The binder covers a patch of an Hsp20 family protein from Shimazuella where strand edges meet short helices and loops, mixing exposed backbone with charged and hydrophobic side chains.

Target sequence: MKKHNFSQVHELAKAFLGEDFFNEMGQISSSPPSEPIADVYHSRNEVIVVINLPGMENIHTVDFQVEDTDLKIKGSFESPYEAYESSLMERKRGVFERTIPLRDKVFQKYSSARYKKGVLELRYRKQPG

Starting antibody Fv: VH: QVQLVQSGAEVKKPGSSVKVSCKASGGNSNINNISWVRQAPGQGLEWMGSINLLVEKTNYAQKFQGRVTITADESTSTAYMELSSLRSEDTAVYYCARRGFLGKMHWGQGTLVTVSS VL: DIQMTQSPSSVSASVGDRVTITCRASQGVGSKLNWYQQKPGKAPKLLIYAASKLQSGVPSRFSGSGSGTDFTLTISSLQPEDFATYYCQQRYKGYTFGQGTKVEIK

In silico complex, binder last:
Amino acid sequence: MKKHNFSQVHELAKAFLGEDFFNEMGQISSSPPSEPIADVYHSRNEVIVVINLPGMENIHTVDFQVEDTDLKIKGSFESPYEAYESSLMERKRGVFERTIPLRDKVFQKYSSARYKKGVLELRYRKQPG
Amino acid sequence: QVQLVQSGAEVKKPGSSVKVSCKASGGNSNINNISWVRQAPGQGLEWMGSINLLVEKTNYAQKFQGRVTITADESTSTAYMELSSLRSEDTAVYYCARRGFLGKMHWGQGTLVTVSS
Amino acid sequence: DIQMTQSPSSVSASVGDRVTITCRASQGVGSKLNWYQQKPGKAPKLLIYAASKLQSGVPSRFSGSGSGTDFTLTISSLQPEDFATYYCQQRYKGYTFGQGTKVEIK
């Protein structure tokens, strides 16, 4: 697969902006977010982790645990349609494992955990200090 | 390194009920998904039902529908299984298990329930 | 409920033998099938998950195959510690077990 005249554009950008700028642009656009994608929110007393896990019929197979200031989550994107013949398969499948930084120390036991509308919401209380 | 610790052995009369507890302790003490499985003496494993607090649903095996009630208390990290209208064939070891990654189960130590007249 | 039927109910074998246990589901379960080993007085131990994937710490002489309704657990060379009862379990709808297969020393 060949993109258009990238080397020509590259030389012009290098001449005008400098090589360090061009290298930094490449790093900034490096990789897509890890799966599953998530947001982390903070209040005075809580860290709230919101994780996109669409279509999880067996959400109970998702394992999540706090280690230090990180939330580790692992599981498998599984389909309830496994018994059917398929002709197109584009959805995420297979095992995932992600470490989600929380920034703050929290108690290991969540204060709430709920899965609704394809979203897993976890709430953890912050530790003092 | 979670541990599931179950309540002690019980002796019950036919027609009565039993409620077995299962407390999660240690590092990851999540009890958001608990299954109950029993094994009568010399018999195989028999799934009774499961609770999933993440989606607020309880699922019972057809054989036990109407006799079993599975509940959980997140604040105490404790799940419960209550079996009513006990018969002698309900004599078994009752296990709680937490489902994890790919449906792998982490088992409690078991609770012997003996039903005798 | 999905019914799981194991065959045989028991097998008498010697150390070094190849042992094959089959499991049939009453309806398709895809690859959502686990195999467990249970020794007397102990909770079951996971051997194979997702029909064919070997659990960490389980010896490579254990293997699983199949999908849909028909599944096989194979022990390629039976060892003294493998004398136990083996169960399949579907996790597609509920978590029903097969009736078990007892592997005994000949």
């Amino acid at each position: 697969m060949k993109k258009h005249n990238f080397s020509q554009v590259h030389e012009l950008a290098k001449a005008f902006l400098g090589e360090d700028f061009f290298n930094e642009m490449g790093q900034i656009s490096s990789s897509p977010p890890s799966e599953p994608i998530a947001d982390v929110y903070h209040s005075r007393n809580e860290v709230i982790v919101v994780i996109n896990l669409p279509g999880m019929e067996n959400i109970h197979t998702v394992d999540f645990q706090v280690e230090d200031t990180d939330l580790k989550i692992k599981g498998s994107f599984e389909s309830p349609y496994e018994a059917y013949e398929s002709s197109l398969m584009e959805r995420k499948r297979g095992v995932f494992e992600r470490t989600i930084p929380l920034r703050d120390k929290v108690f290991q036991k969540y204060s709430s955990a709920r899965y609704k509308k394809g979203v897993l919401e976890l709430r953890y209380r912050k530790q003092p200090g | 390194q979670v541990q599931l610790v179950q309540s002690g052995a019980e002796v019950k009369k036919p027609g009565s009920s039993v409620k077995v507890s299962c407390k999660a302790s240690g590092g990851n003490s999540n009890i958001n998904n608990i299954s109950w499985v029993r094994q009568a003496p010399g018999q195989g494993l028999e799934w009774m039902g499961s609770i999933n607090l993440l989606v607020e649903k309880t699922n019972y095996a057809q054989k036990f529908q109407g006799r079993v009630t599975i509940t959980a208390d997140e604040s105490t990290s404790t799940a419960y299984m209550e079996l009513s209208s006990l018969r002698s064939e309900d004599t078994a070891v009752y296990y709680c298990a937490r489902r994890g990654f790919l449906g792998k189960m982490h088992w409690g130590q078991g609770t012997l329930v003996t039903v005798s007249s | 409920d999905i019914q799981m039927t194991q065959s045989p109910s028991s097998v008498s074998a010697s150390v070094g033998d190849r042992v094959t246990i089959t499991c049939r589901a009453s309806q398709g379960v895809g690859s959502k099938l686990n195999w467990y080993q249970q020794k007397p007085g102990k909770a079951p131990k996971l051997l194979i998950y997702a029909a064919s994937k070997l659990q960490s710490g389980v010896p490579s002489r254990f293997s699983g195959s199949g999908s849909g309704t028909d599944f096989t657990l194979t022990i390629s060379s039976l060892q003294p510690e493998d004398f136990a009862t083996y169960y399949c379990q579907q996790r597609y709808k509920g978590y029903t077990f097969g009736q078990g297969t007892k592997v005994e020393i000949k």

All structures and outcomes here come from computation, and real binding may differ. Numbering is sequential along each chain. Binder residues are marked VH or VL, and unmarked residues belong to the target.

What happens when VH Leu54Ile is paired with VL Tyr95Trp?

Prediction: The design performs about the same in silico, so the starting Fv remains the working design. In CDR-H2, isoleucine keeps leucine's packing on Ile59 and Ala113 and its backbone hydrogen bond with Tyr115. In CDR-L3, tryptophan gives up tyrosine's hold on His60, while VH Asn52 gains a hydrogen bond there. Gains and losses may cancel.

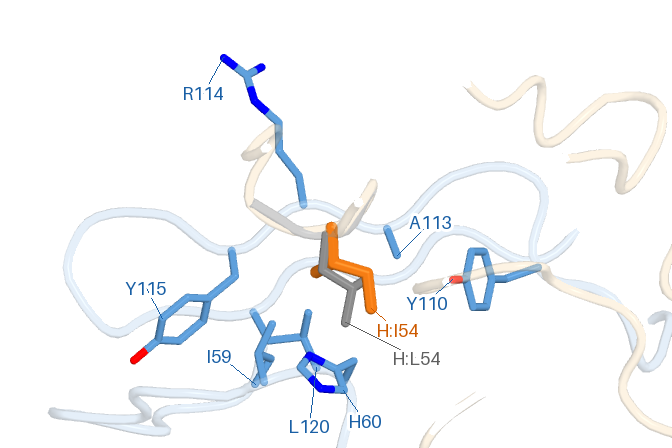
VH Leu54Ile is shown near Ile59, Ala113 and Tyr115, with the old side chain gray, the new one orange and target residues blue. In every panel, a dashed line is a polar contact in that particular model; the text goes by what most predictions agree on, which may be fewer bonds.

How does the binder fare with VH Asn32Arg and VL Lys32Arg?

Prediction: It far outperforms the start in silico and becomes the working design. The CDR-H1 asparagine only grazes the target, whereas arginine forms a salt bridge with Asp63, hydrogen-bonds to the Phe64 backbone and packs on Phe64 and Tyr110. In CDR-L1, simple packing on Glu78 becomes a salt bridge. Arginine's reach and broad charged tip plausibly suit both sites, though their shares cannot be separated.

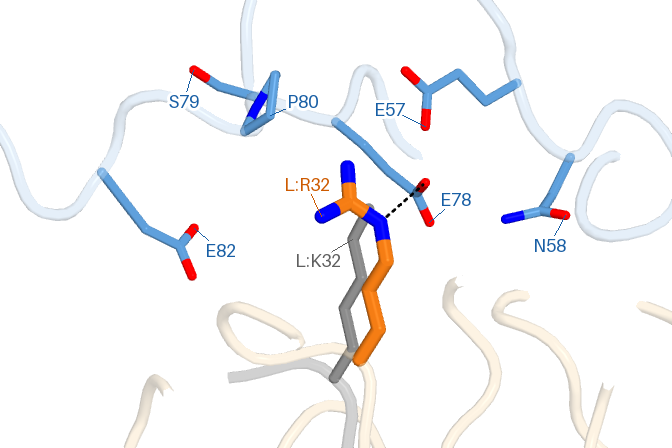
VL Lys32Arg is shown with Glu57, Glu78 and Glu82.

What follows from VH Ser29Arg, Asn52Thr and Gly100Met?

Prediction: Binding is predicted to weaken sharply, and the working design stays. The original residues sit at the fringes of Lys109, Ile59 and His60, and His60 and Thr61, respectively. The model cannot place the new design reliably, so contacts offer no explanation.

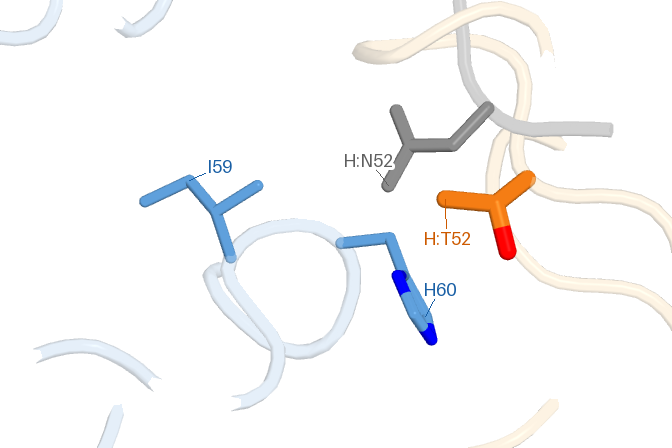
VH Asn52Thr is shown beside Ile59 and His60.

What do VH Asn52Ile and Leu54Ala do to CDR-H2?

Prediction: These substitutions are predicted to diminish binding and are dropped. Isoleucine packs on His60, which asparagine only brushes. Alanine keeps the backbone bond with Tyr115 but no longer reaches Ile59. Since the tolerated VH Ile54 does reach it, this spot may need a larger hydrophobic side chain.

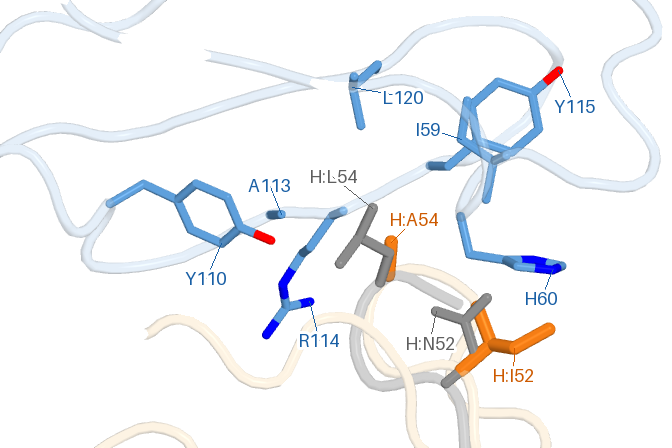
VH Leu54Ala and Asn52Ile are shown with Ile59, His60, Ala113 and Tyr115.

How does CDR-H3 respond to VH Phe101His and Gly103Asn?

Prediction: The design underperforms in silico and is set aside. Phenylalanine lies against Lys74, Gly75 and Val95, while the more polar histidine rests on Asp63 instead. Asparagine, like glycine, hardly meets Thr61. VH Arg32 also loses its salt bridge, so the cost may extend beyond the vacated patch.

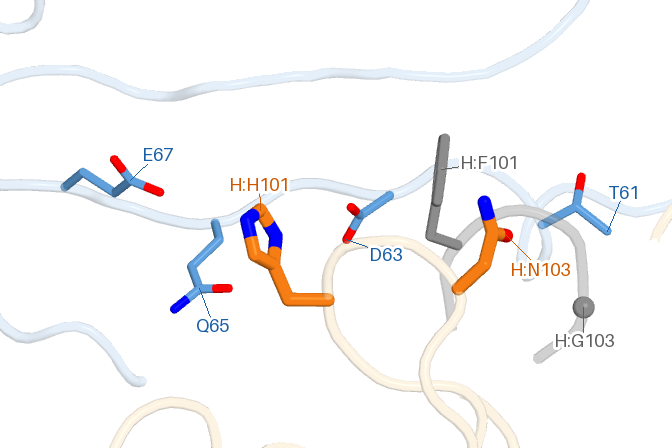
VH Phe101His and Gly103Asn are shown near Thr61 and Asp63, with the old binder overlaid on the new pose.

What comes of combining VH Gly103Asp with VL Tyr95Ile?

Prediction: The pair is predicted to boost binding, giving a new working design. Aspartate hydrogen-bonds to His60, which glycine has no side chain to do, while isoleucine gives up tyrosine's bond and packing there. His60 thus changes partners, and a carboxylate may suit its imidazole better.

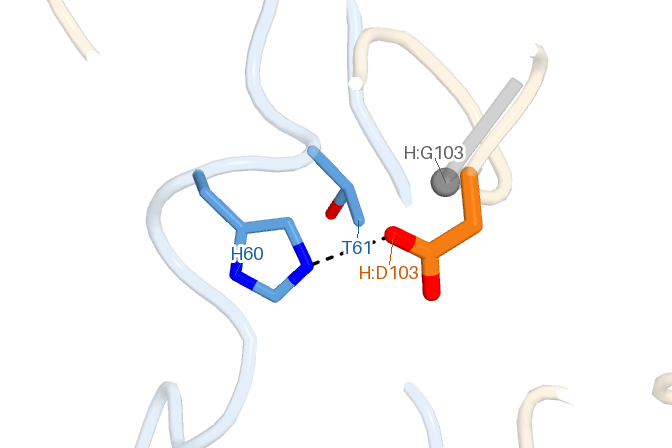
VH Gly103Asp is shown with His60 and Thr61.

What is the effect of VH Gly100Pro and Leu102Phe?

Prediction: The design underperforms badly in silico and is not kept. Proline, like glycine, makes little contact. Phenylalanine packs on Gln65, Lys72 and Lys74, away from leucine's light contacts around Thr61. Meanwhile VH Phe101 leaves Gly75 and Val95, and VH Asp103 loses His60. Proline's rigidity or the added bulk may displace the loop.

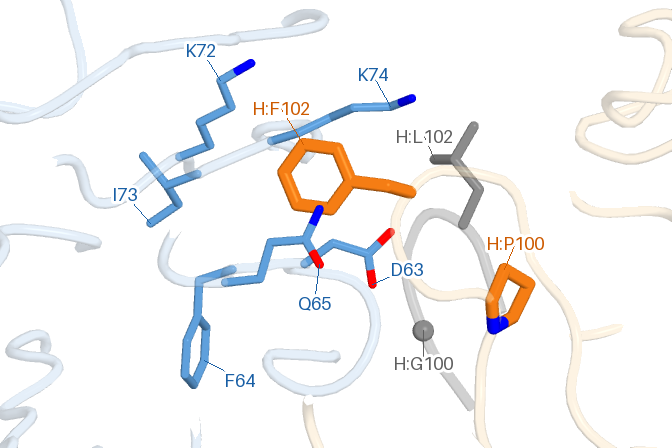
VH Leu102Phe and Gly100Pro are shown with Asp63, Gln65, Lys72 and Lys74, with the old binder overlaid on the new pose.

Where do VH Gly27Phe and Asn33Thr leave the design?

Prediction: Predicted binding weakens, so neither CDR-H1 substitution is retained. Phenylalanine adds packing on Gln65 and Gln108, and threonine packs on His60 as asparagine does. These contacts do not explain the decline, though the loop may need glycine's flexibility.

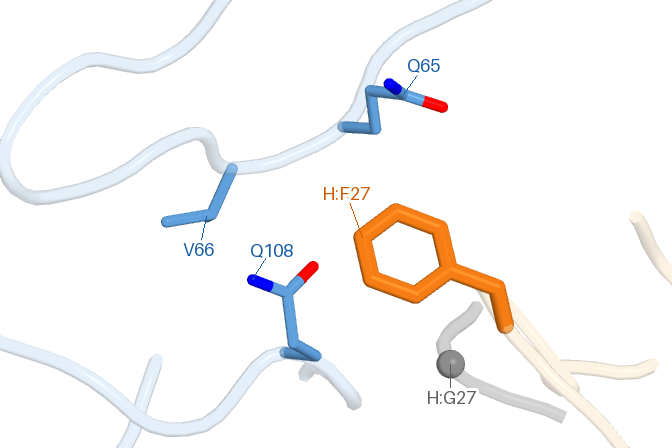
VH Gly27Phe is shown with Gln65 and Gln108.

What if the binder carries VH Phe101Thr and Leu102Ile?

Prediction: A large drop in binding is predicted, and the working design stands. Threonine meets Asp63 instead of covering Lys74, Gly75 and Val95, and isoleucine stays peripheral. VH Asp103 trades His60 for a salt bridge with Lys74, which apparently cannot make up for the lost aromatic packing.

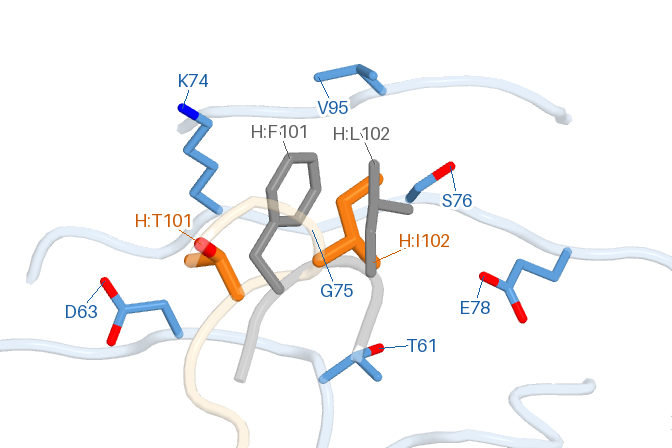
VH Phe101Thr and Leu102Ile are shown with Thr61, Asp63, Lys74 and Val95.

How do VH Arg32Val and VL Arg32Tyr play out?

Prediction: Together they are predicted to diminish binding greatly, and both are discarded. In the working design, VH Arg32 engages Asp63, Phe64 and Tyr110, and VL Arg32 bonds to the Ser79 backbone. No dependable pose emerges without them, perhaps because neither replacement offers a long, positive side chain to these acidic surroundings.

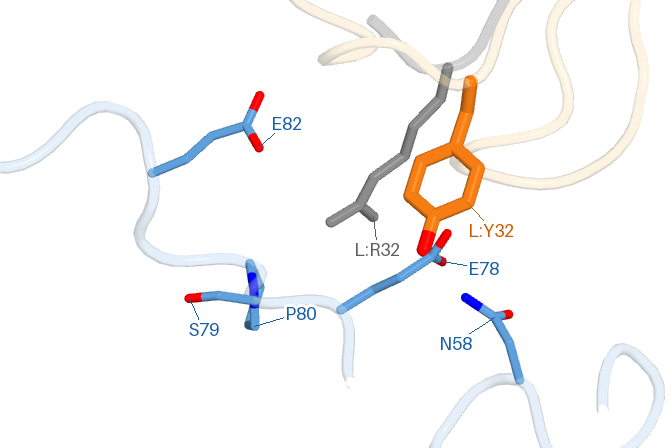
VL Arg32Tyr is shown near Glu78 and Ser79, with the variant overlaid on the earlier design's pose.

What do VH Asn30Tyr and Asp103Leu bring?

Prediction: This design falls far short in silico and goes no further. The asparagine packs on Lys109 and Tyr110 and bonds to the Tyr110 backbone, while the aspartate bonds to His60. The new pose is too uncertain to read, but leucine cannot make that side-chain bond and tyrosine may be too bulky.

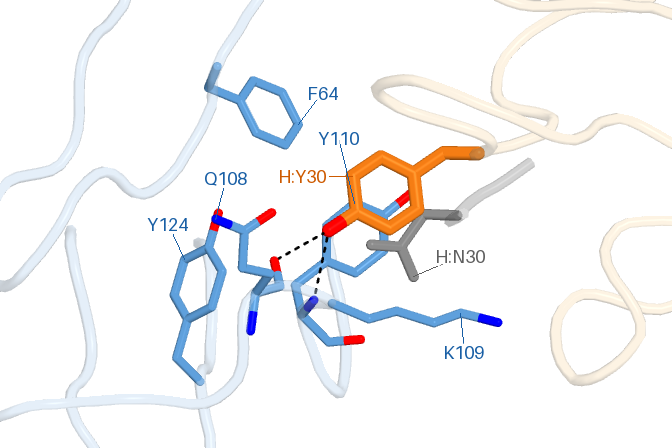
VH Asn30Tyr is shown with Lys109 and Tyr110.

What results from VH Asn28Gly, VH Arg99Ser and VL Tyr92Val?

Prediction: The trio is predicted to strengthen binding and is carried into the working design. Glycine gives up asparagine's bond to the Phe64 backbone, serine packs on His60 as arginine does, and valine remains as marginal as tyrosine. VL Arg91 loses its Glu78 salt bridge and packs on His60. The contacts give no clear reason for the gain, although smaller side chains might relieve crowding.

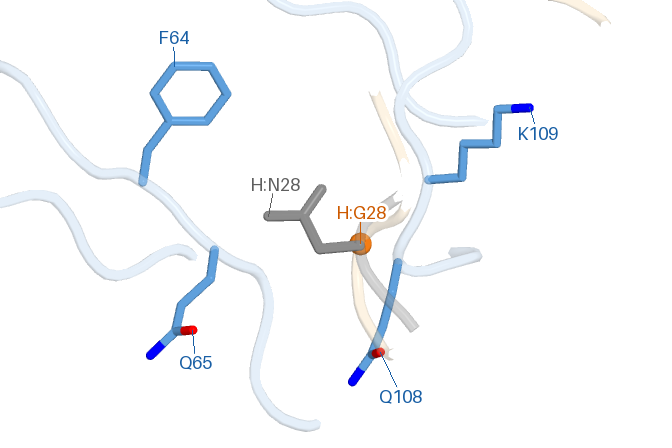
VH Asn28Gly is shown with Phe64, Gln108 and Lys109.

How does a design with VH Arg32Asn, Glu56Gly and Ser99Arg compare?

Prediction: It underperforms by a wide margin in silico and is left behind. Asparagine bonds to Tyr110 but loses arginine's grip on Phe64, glycine removes the salt bridge with Arg114, and VH Asn30 loses the Tyr110 backbone. The restored VH Arg99 adds a bond to His60, seemingly too little to compensate.

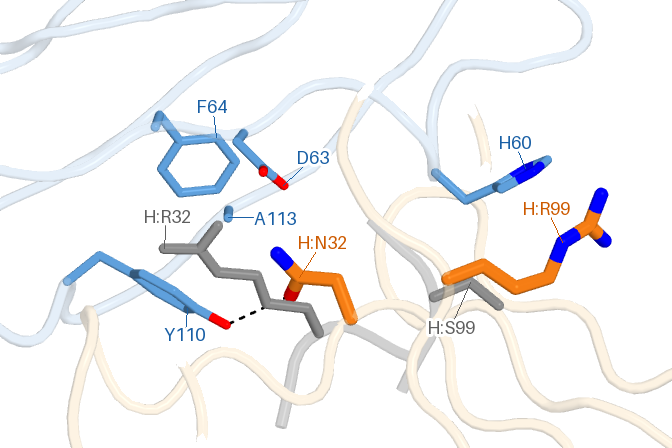
VH Arg32Asn and Ser99Arg are shown with His60, Phe64 and Tyr110.

What happens with VH Gly28Ile and Phe101Trp?

Prediction: Binding is expected to diminish steeply, leaving the working design unchanged. Glycine lies near Gln108 and Lys109, and phenylalanine covers the Val95 patch. Both replacements add bulk, but with no trustworthy pose, crowding is only a guess.

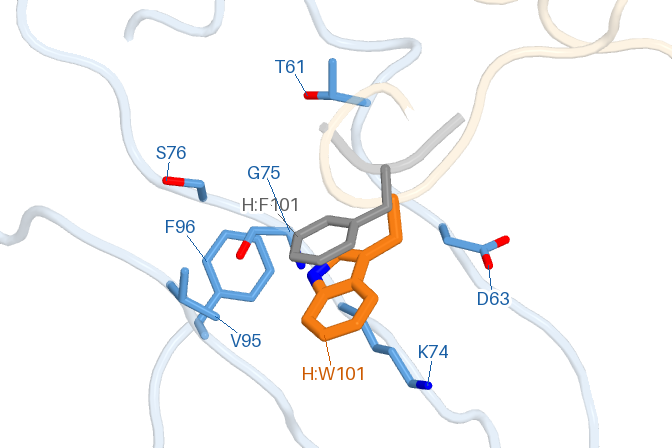
VH Phe101Trp is shown with Lys74, Gly75 and Val95.

What is the outcome when VH Arg32Asn accompanies VL Arg32Tyr?

Prediction: The pair is predicted to weaken binding severely and is not adopted. Asparagine still touches Phe64 and Tyr110 but lacks arginine's bond to the Phe64 backbone. Tyrosine packs on Glu78 yet cannot form a salt bridge. Contact alone seems insufficient without the arginines' polar interactions.

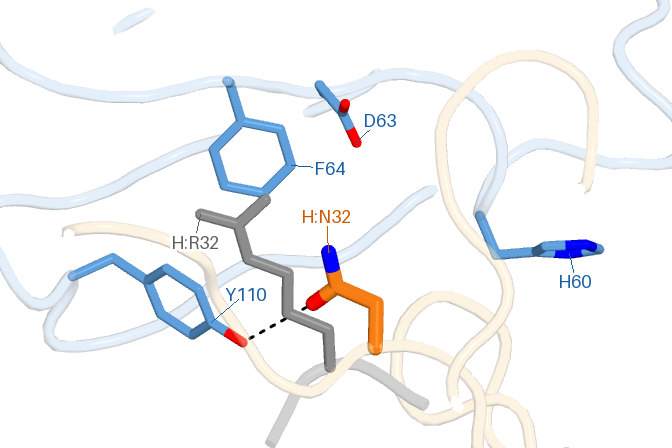
VH Arg32Asn is shown with Asp63, Phe64 and Tyr110.

How do VH Phe101Tyr and Asp103Tyr affect the interface?

Prediction: The design underperforms in silico, so the working design holds. VH Tyr101 keeps Lys74 and Gly75 but loses Val95, possibly because its hydroxyl suits that nonpolar spot poorly. VH Tyr103 exchanges the His60 bond for bonds to Asn58 and Glu78, with no net benefit to the pair.

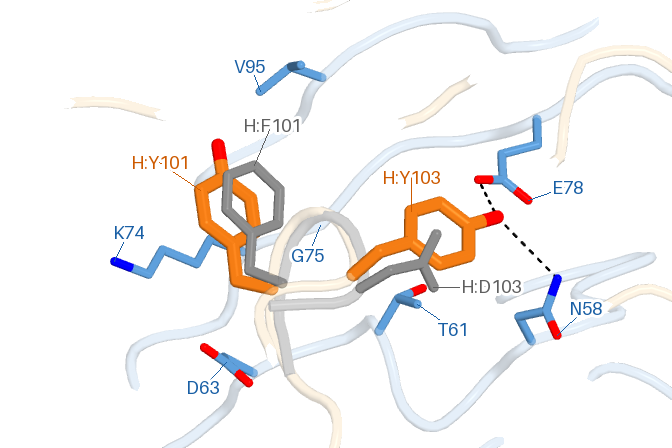
VH Phe101Tyr and Asp103Tyr are shown with Asn58, Lys74, Glu78 and Val95.

The best design overall carries VH Asn28Gly, Asn32Arg, Arg99Ser and Gly103Asp with VL Lys32Arg, Tyr92Val and Tyr95Ile. It far outperforms the start in silico, and its interface is modelled with confidence.

Final sequence: VH: QVQLVQSGAEVKKPGSSVKVSCKASGGGSNIRNISWVRQAPGQGLEWMGSINLLVEKTNYAQKFQGRVTITADESTSTAYMELSSLRSEDTAVYYCARSGFLDKMHWGQGTLVTVSS VL: DIQMTQSPSSVSASVGDRVTITCRASQGVGSRLNWYQQKPGKAPKLLIYAASKLQSGVPSRFSGSGSGTDFTLTISSLQPEDFATYYCQQRVKGITFGQGTKVEIK

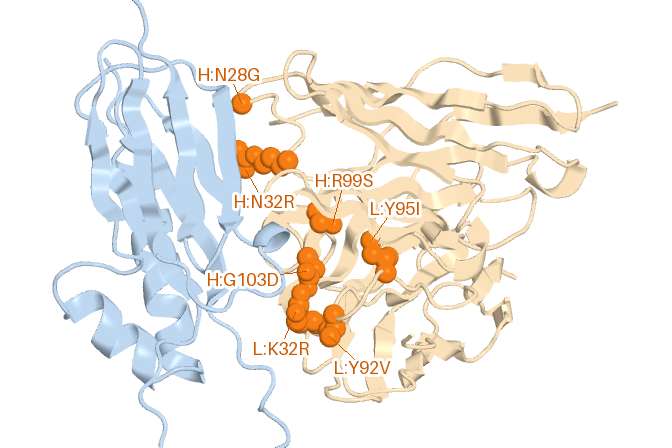
The whole final complex is shown with the target pale blue, the binder pale orange and side chains that differ from the start as orange spheres.

For this target, the predictions favor arginine at VH 32, reaching the Phe64 backbone and Tyr110, and at VL 32, pairing with Glu78. They favor phenylalanine at VH 101 over Lys74, Gly75 and Val95, and leucine or isoleucine at VH 54 against Ile59 and Ala113. His60 is met by aspartate at VH 103, a small serine at VH 99 and VL Arg91. VH Asn30 on the Tyr110 backbone and VH Glu56 opposite Arg114 also appear worth keeping.

Because the substitutions come in groups, these preferences are inferences. The predictions argue against removing the arginines at position 32, replacing VH Phe101 even with another aromatic, or filling the glycines at VH 27, 28 and 100 with bulky or rigid residues. New contacts seem to be of little help when they displace the established ones.